Mutating a minibinder against a Listeria DUF5082 domain-containing protein

A tyrosine, offering both a ring to lean on and a hydroxyl for hydrogen bonds, stands out on the helical surface of the target, a DUF5082 domain-containing protein from Listeria. The 69-residue binder meets this surface with its second and third helices and the loop between them. All structures and binding effects here are predicted by computer, not measured in a laboratory.

Target sequence: MSADVSSLQADRNRKQAELCQVQSDQSNIQAKIERLKVAKKKVDEIQQSVDELQKAVNREREQDDTWRGKKYTTYSQFVSNGFHSDYKNYYQQIDQLYDHLCDEITRLENQASENDGLMGWLGSKLNSLGNEIDKLLHN

Starting binder: MTEEERQLIIRLERLQRELRSSGSRTPIIRTLQQQVKILMRFLRSGGLPIIFIKTEVEQLEALVEDILA

Mutations always refer to the binder. Each mutant is built on and compared with the template, the best design so far, which at first is the starting binder.

1. What does Ile28Tyr + Leu63Trp do, when Ile28 in helix 2 rests on target His100, Leu101 and Glu104, and Leu63 in helix 3 on target Ala39 and Val43? The mutant is far less likely to bind, by the model, and is dropped. No reliable bound arrangement emerges, so one can only infer that one or both rings are too bulky.

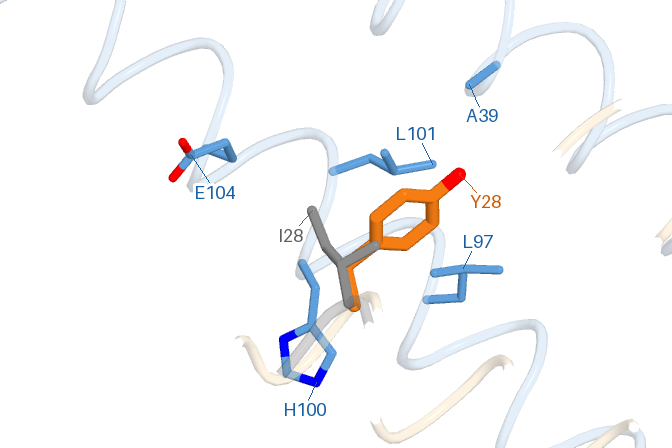
Ile28Tyr overlaid on the template's pose near target His100, Leu101 and Glu104, with the old side chain gray, the new one orange and target residues blue. Dashes in these pictures mark polar contacts in a single prediction; the text counts only contacts that most of the models share.

2. In the loop, Leu48 touches target Phe78 and Phe83, and Pro49 touches target Tyr75; how does Leu48Asp + Pro49Ala fare? The modelled interaction is about the same, and the template stays. Asp48 has no lasting partner and Ala49 only grazes target Phe78, suggesting that the original loop contacts contribute little.

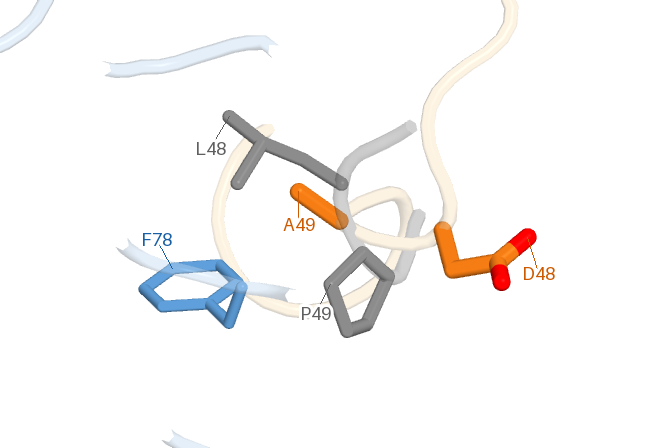
Leu48Asp + Pro49Ala near target Phe78, with the template overlaid on the new pose.

3. Arg41 forms a salt bridge with target Asp86, and the terminal Ala69 lies against target Arg35 with a backbone hydrogen bond; what follows from Arg41Leu + Ala69Glu? The modelled interaction gets far weaker, so neither is kept. Leu41 loses touch with the target, while Glu69 still meets target Arg35 without the hydrogen bond. These contacts do not settle which mutation is responsible, or why the loss is so large.

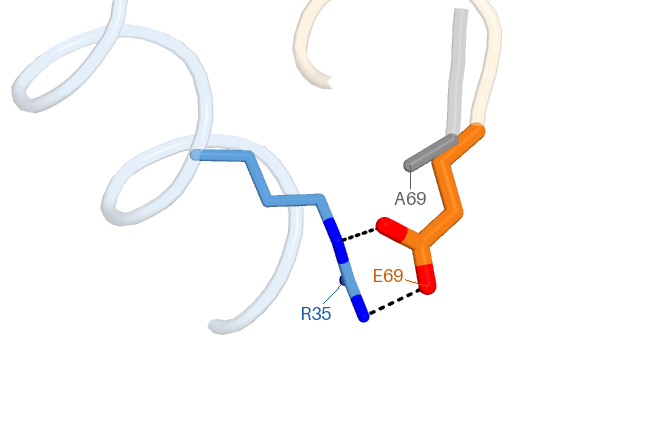
Ala69Glu beside target Arg35.

4. What about Leu39Phe + Leu48Met + Asp66Glu + Ala69Lys, where Leu39 touches target Tyr90, Leu48 touches target Phe78 and Phe83, Asp66 pairs with target Lys42, and both Asp66 and Ala69 make backbone hydrogen bonds to target Arg35? By the model, binding is about as likely as before, and the template stands. Phe39 stays on target Tyr90, Met48 keeps target Phe78, and both hydrogen bonds survive. Glu66 trades the salt bridge for packing against target Arg35, Val38 and Ala39, so gains and losses may cancel.

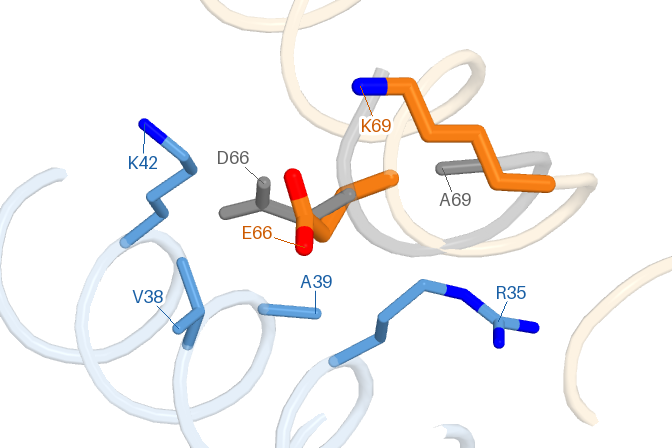
Asp66Glu + Ala69Lys with target Arg35, Val38, Ala39 and Lys42.

5. Gly47 in the loop skims target Tyr75 and Phe78, while Leu63 sits on target Ala39 and Val43; what comes of Gly47Ser + Leu63Val? This mutant is more likely to bind, by the model, and becomes the template. Ser47 only brushes target Phe78, and Val63 lies against target Lys42 and Val43. Binder Asp66 now reaches target Ala39, so the shorter valine may let helix 3 settle better, though neither mutation is tested alone.

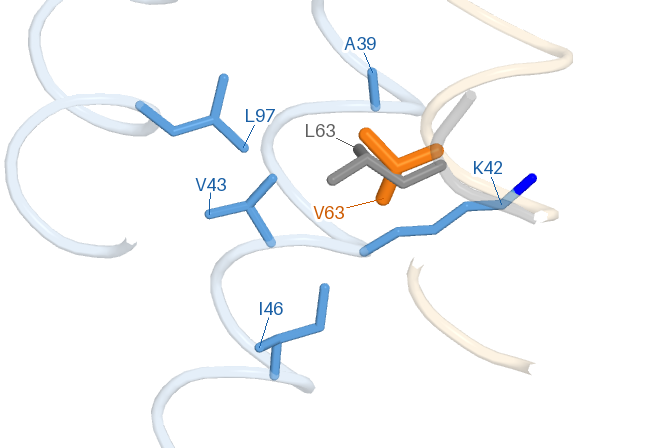
Leu63Val among target Ala39, Lys42, Val43, Ile46 and Leu97.

6. How does Ile28Met + Ile38Tyr + Leu39Phe + Ser47Gly compare, given that Ile28 touches target His100, Leu101 and Glu104, Ile38 touches target Asp86, Asn89 and Tyr90, Leu39 shares that tyrosine, and Ser47 grazes target Phe78? The modelled interaction gets weaker, and the mutant is set aside. Met28 keeps only target Leu101, Tyr38 exchanges target Asp86 for Gln93, and the other two positions change little. A looser fit at position 28 is one plausible cause.

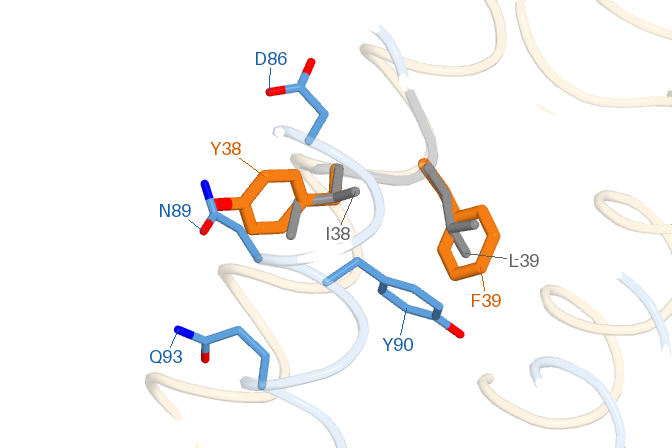
Ile38Tyr + Leu39Phe with target Asp86, Asn89, Tyr90 and Gln93.

7. In this template Arg41 pairs with target Asp86 and Pro49 has no consistent partner; what does Arg41Lys + Pro49Trp bring? The predicted chance of binding hardly moves, so the template remains. Lys41 preserves the salt bridge, and Trp49 spreads over target Leu53, Val57, Tyr75 and Phe83. Binder Phe42 meanwhile leaves target Tyr90, which may offset the added hydrophobic contact.

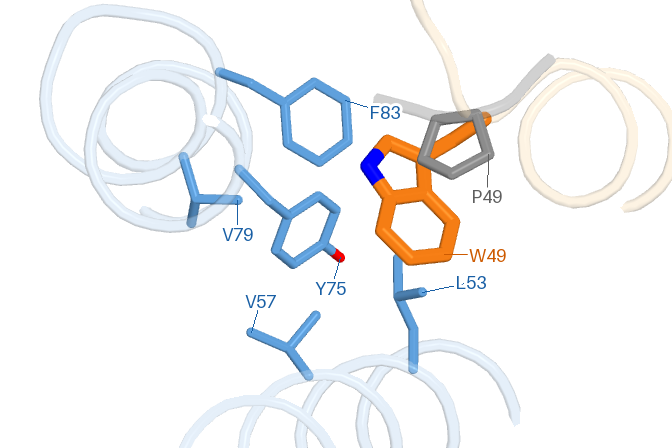
Pro49Trp with target Leu53, Val57, Tyr75 and Phe83.

8. And Pro27Ala + Pro49Trp, which replaces a proline resting on target His100 along with the unengaged loop proline? The modelled interaction is again essentially level, and neither is adopted. Ala27 still meets target His100, and Trp49 covers target Leu53, Val57 and Phe83. Binder Phe42 again loses target Tyr90, suggesting that the tryptophan gains contact at the edge at some cost to the centre.

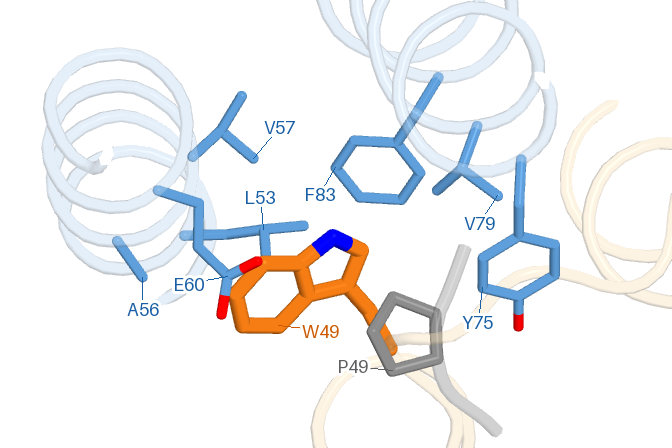
Pro49Trp amid target Leu53, Ala56, Val57, Glu60 and Phe83.

9. Thr31 lies against target Gln93 and Leu97, and Leu60 just reaches target Ile46; what is the effect of Thr31Val + Leu60Met? By the model, the mutant is far less likely to bind, and it is discarded. Both new residues keep the old partners, and binder Gln35 even adds target Gln93. The contacts do not explain this result.

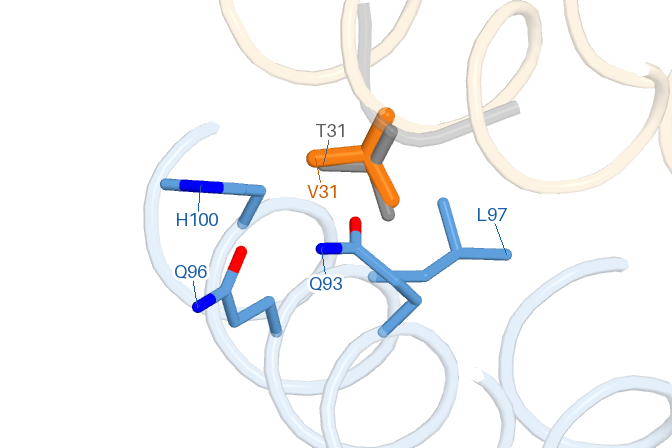
Thr31Val facing target Gln93, Gln96, Leu97 and His100.

10. With Gln35 on target Tyr90 and Gln59 on target Ile46, where does Gln35Tyr + Gln59Leu lead? It weakens the modelled interaction, and the template holds. Tyr35 touches target Ile46, Tyr90 and Ile94 and hydrogen-bonds to that tyrosine, while Leu59 stays on target Ile46. Despite the extra contacts, the ring may crowd the middle of the interface, or leucine may suit its partly polar surroundings poorly.

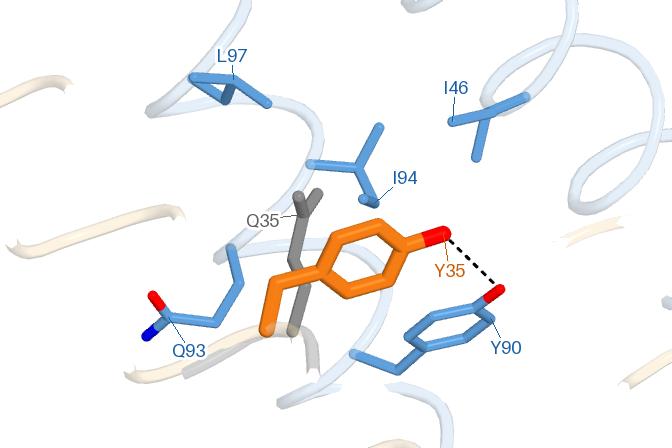
Gln35Tyr among target Ile46, Tyr90 and Ile94.

11. Leu32 contacts target Leu97 and Ala69 contacts target Arg35; how does Leu32Met + Ala69Thr turn out? Binding is about equally likely, by the model, and the template is unchanged. Met32 keeps target Leu97, Thr69 only skims target Arg35, and binder Thr31 picks up target Gln96. Methionine appears to be an adequate nonpolar substitute for leucine here.

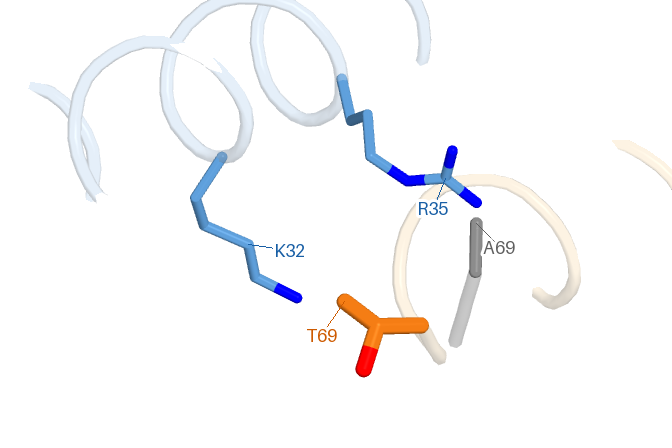
Ala69Thr near target Lys32 and Arg35.

12. What happens with Leu48Val + Thr55Phe + Glu56Asn + Gln59Lys, when Leu48 touches target Leu53, Thr55 has no regular partner, Glu56 hydrogen-bonds to target Ser49 and Tyr90, and Gln59 rests on target Ile46? The modelled interaction gets stronger, and all four pass into the template. Val48 meets target Phe83, Phe55 covers target Glu45 and Ser49, and Asn56 keeps both hydrogen bonds. Lys59 retains target Ile46 and adds a salt bridge to target Glu45, while binder Phe52 gains target Ser49 and Val50. Broader packing and a better charge match near the target's glutamate probably help, but the credit cannot be divided.

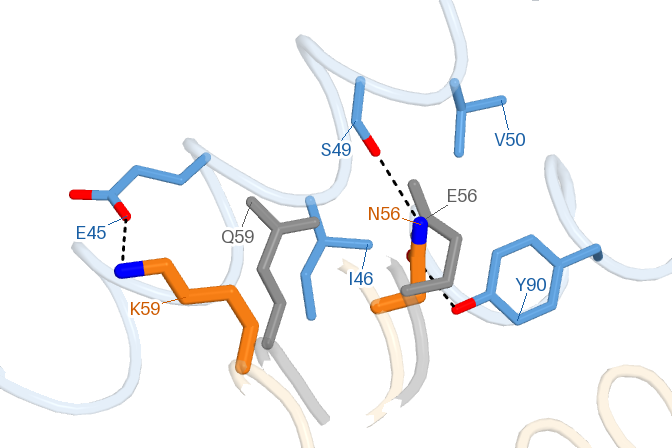
Glu56Asn + Gln59Lys with target Glu45, Ile46, Ser49 and Tyr90.

13. Gln34 leans on target Gln93, and Gln35 now touches target Tyr90, Gln93 and Ile94; what results from Gln34Asn + Gln35Ile? By the model, the mutant is more likely to bind, making it the new template. Asn34 adds a hydrogen bond to target Gln93, and Ile35 keeps the old partners while reaching target Leu97. A compact aliphatic side chain plausibly suits this largely nonpolar patch better than an amide, although the new hydrogen bond may also count.

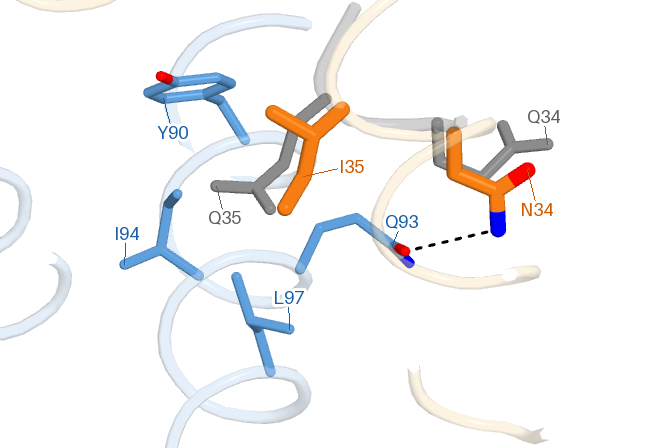
Gln34Asn + Gln35Ile against target Tyr90, Gln93, Ile94 and Leu97.

14. How does Ile35Tyr + Ala62Glu do, with Ile35 set among target Tyr90, Gln93, Ile94 and Leu97, and Ala62 against target Lys42? The modelled interaction gets weaker, and both are left behind. Tyr35 gains target Ile46 but loses target Gln93, and Glu62 forms a salt bridge with target Lys42. As in mutant 10, the ring may be too large for the space, though a second mutation again clouds the comparison.

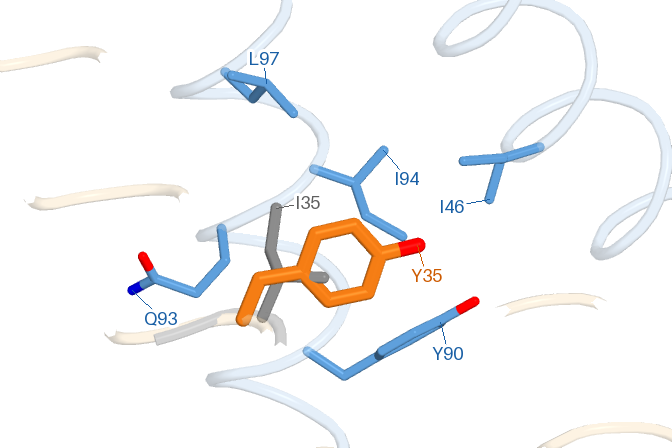
Ile35Tyr with target Ile46, Tyr90, Gln93, Ile94 and Leu97.

15. What of Pro27Val + Ile28Tyr + Thr31Val + Asp66Trp, where Pro27 and Ile28 together cover target His100, Leu101 and Glu104, Thr31 meets target Gln93, Gln96 and Leu97, and Asp66 engages target Arg35, Ala39 and Lys42? Binding becomes far less likely, by the model, and the template stays. The binder shifts position, and none of the new residues holds on to the target. Tyr28 and Val31 each appeared in an earlier large loss, which suggests that this end of helix 2 needs a precise fit.

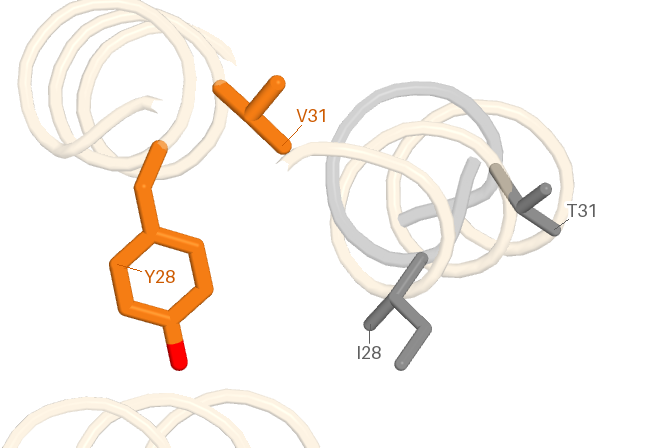
Ile28Tyr + Thr31Val, with the template overlaid on the new pose and no target residue close enough to draw.

16. Leu32 sits on target Leu97, while Lys59 pairs with target Glu45 and lies along target Ile46; what does Leu32Gln + Lys59Gly change? The modelled interaction weakens, so the mutant is not kept. Gln32 still touches target Leu97, but Gly59 loses the salt bridge and scarcely reaches target Ile46. That loss, glycine's low helix propensity and a polar amide against leucine could each contribute.

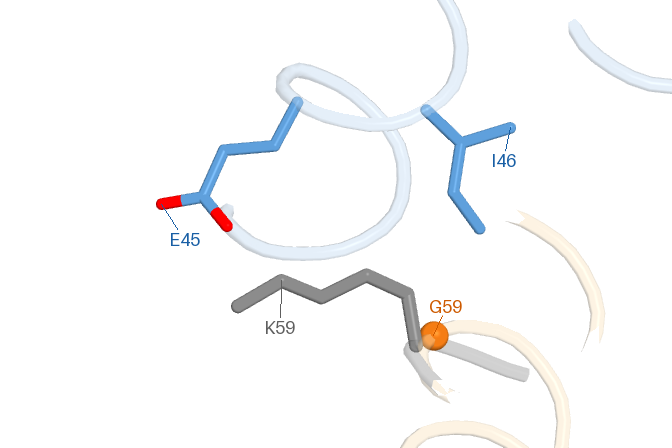
Lys59Gly beside target Glu45 and Ile46.

17. Glu18 in helix 1 has no stable target contact, whereas Asp66 meets target Arg35 and Ala39 and pairs with target Lys42; how does Glu18Gln + Asp66Gln fare? The model finds it about as likely to bind, and the template carries on. Gln18 remains unengaged, and Gln66 loses the salt bridge but keeps the backbone hydrogen bond to target Arg35 while resting on that residue and target Val38. A negative charge at position 66 seems dispensable.

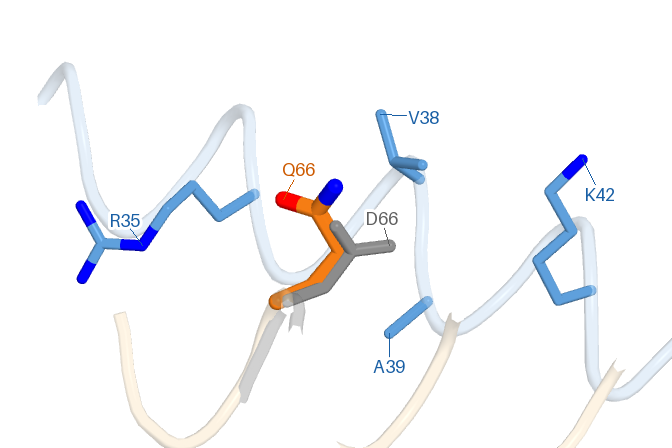
Asp66Gln with target Arg35, Val38, Ala39 and Lys42.

18. With Leu32 on target Leu97 and Ile67 on target Leu101, what does Leu32Ile + Ile67Val do? It leaves the modelled interaction much as it was, and is not carried forward. Ile32 keeps target Leu97, while Val67 gives up target Leu101 and makes a backbone hydrogen bond to target Lys32. Both positions apparently tolerate a modest aliphatic swap.

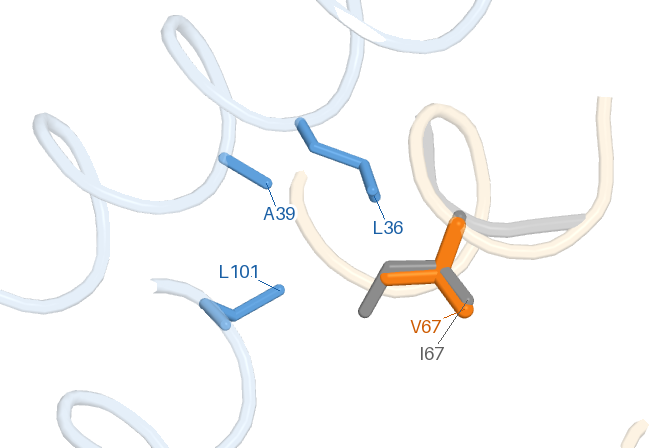
Ile67Val near target Leu36, Ala39 and Leu101.

19. Asn34 hydrogen-bonds to target Gln93 and Arg41 forms a salt bridge with target Asp86; what follows from Asn34Gly + Arg41Val? The predicted likelihood of binding is about unchanged, and the template is retained. Gly34 and Val41 only graze those partners, so neither polar link seems essential. In hindsight, this points tentatively to Ile35 for the gain in mutant 13, and away from the lost salt bridge as the sole cause in mutant 3.

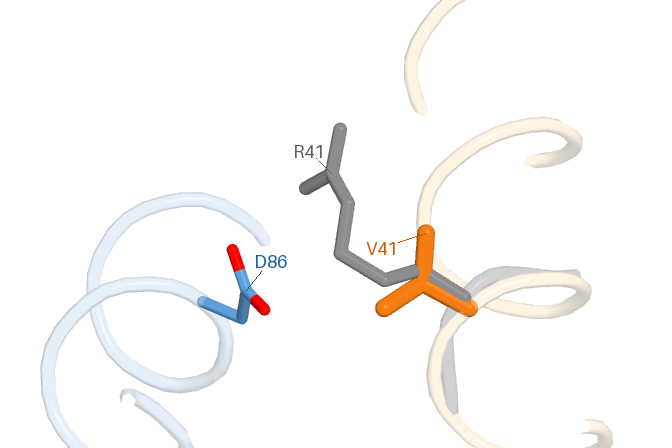
Arg41Val beside target Asp86.

The best design overall is mutant 13, which by the model is far more likely to bind than the starting binder and has a confidently predicted interface. It carries Gln34Asn + Gln35Ile + Gly47Ser + Leu48Val + Thr55Phe + Glu56Asn + Gln59Lys + Leu63Val.

Final binder: MTEEERQLIIRLERLQRELRSSGSRTPIIRTLQNIVKILMRFLRSGSVPIIFIKFNVEKLEAVVEDILA

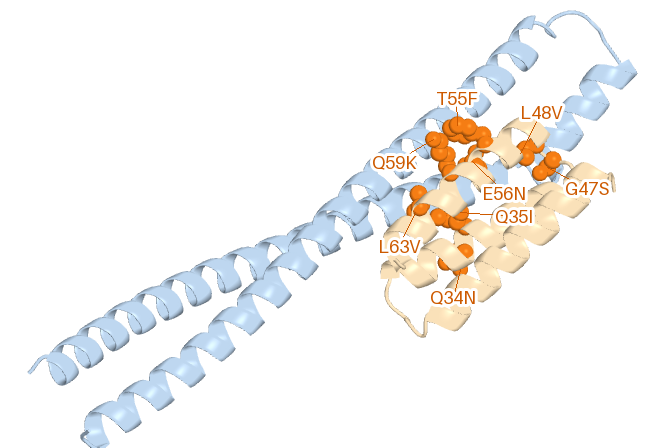
The whole final complex, with the target pale blue, the binder pale orange and side chains that differ from the start as orange spheres.

The predictions favor a binder that surrounds target Tyr90 with nonpolar side chains, here Ile35, Ile38, Leu39, Phe42 and Phe52, while a polar residue such as Asn56 hydrogen-bonds to that tyrosine and to target Ser49. Along helix 2 they favor Ile28 against target His100 and Leu101, with Thr31 and a medium-sized nonpolar residue at 32 against target Leu97. Along helix 3 they favor aromatic Phe55 and positive Lys59 beside target Glu45, and compact Val63 against target Lys42 and Val43. The binder's loop accepts varied side chains, and its salt bridges from positions 41 and 66 appear optional.

The predictions disfavor mutants carrying tyrosine at binder position 28 or 35, valine at 31, tryptophan at 63 or 66, or leucine or glycine at 59, as well as the pair Arg41Leu + Ala69Glu. Every mutation comes with at least one other, so these individual preferences remain inferences. Overall, the modelled site favors side chains that match the available space and charge over those that simply touch more of the target.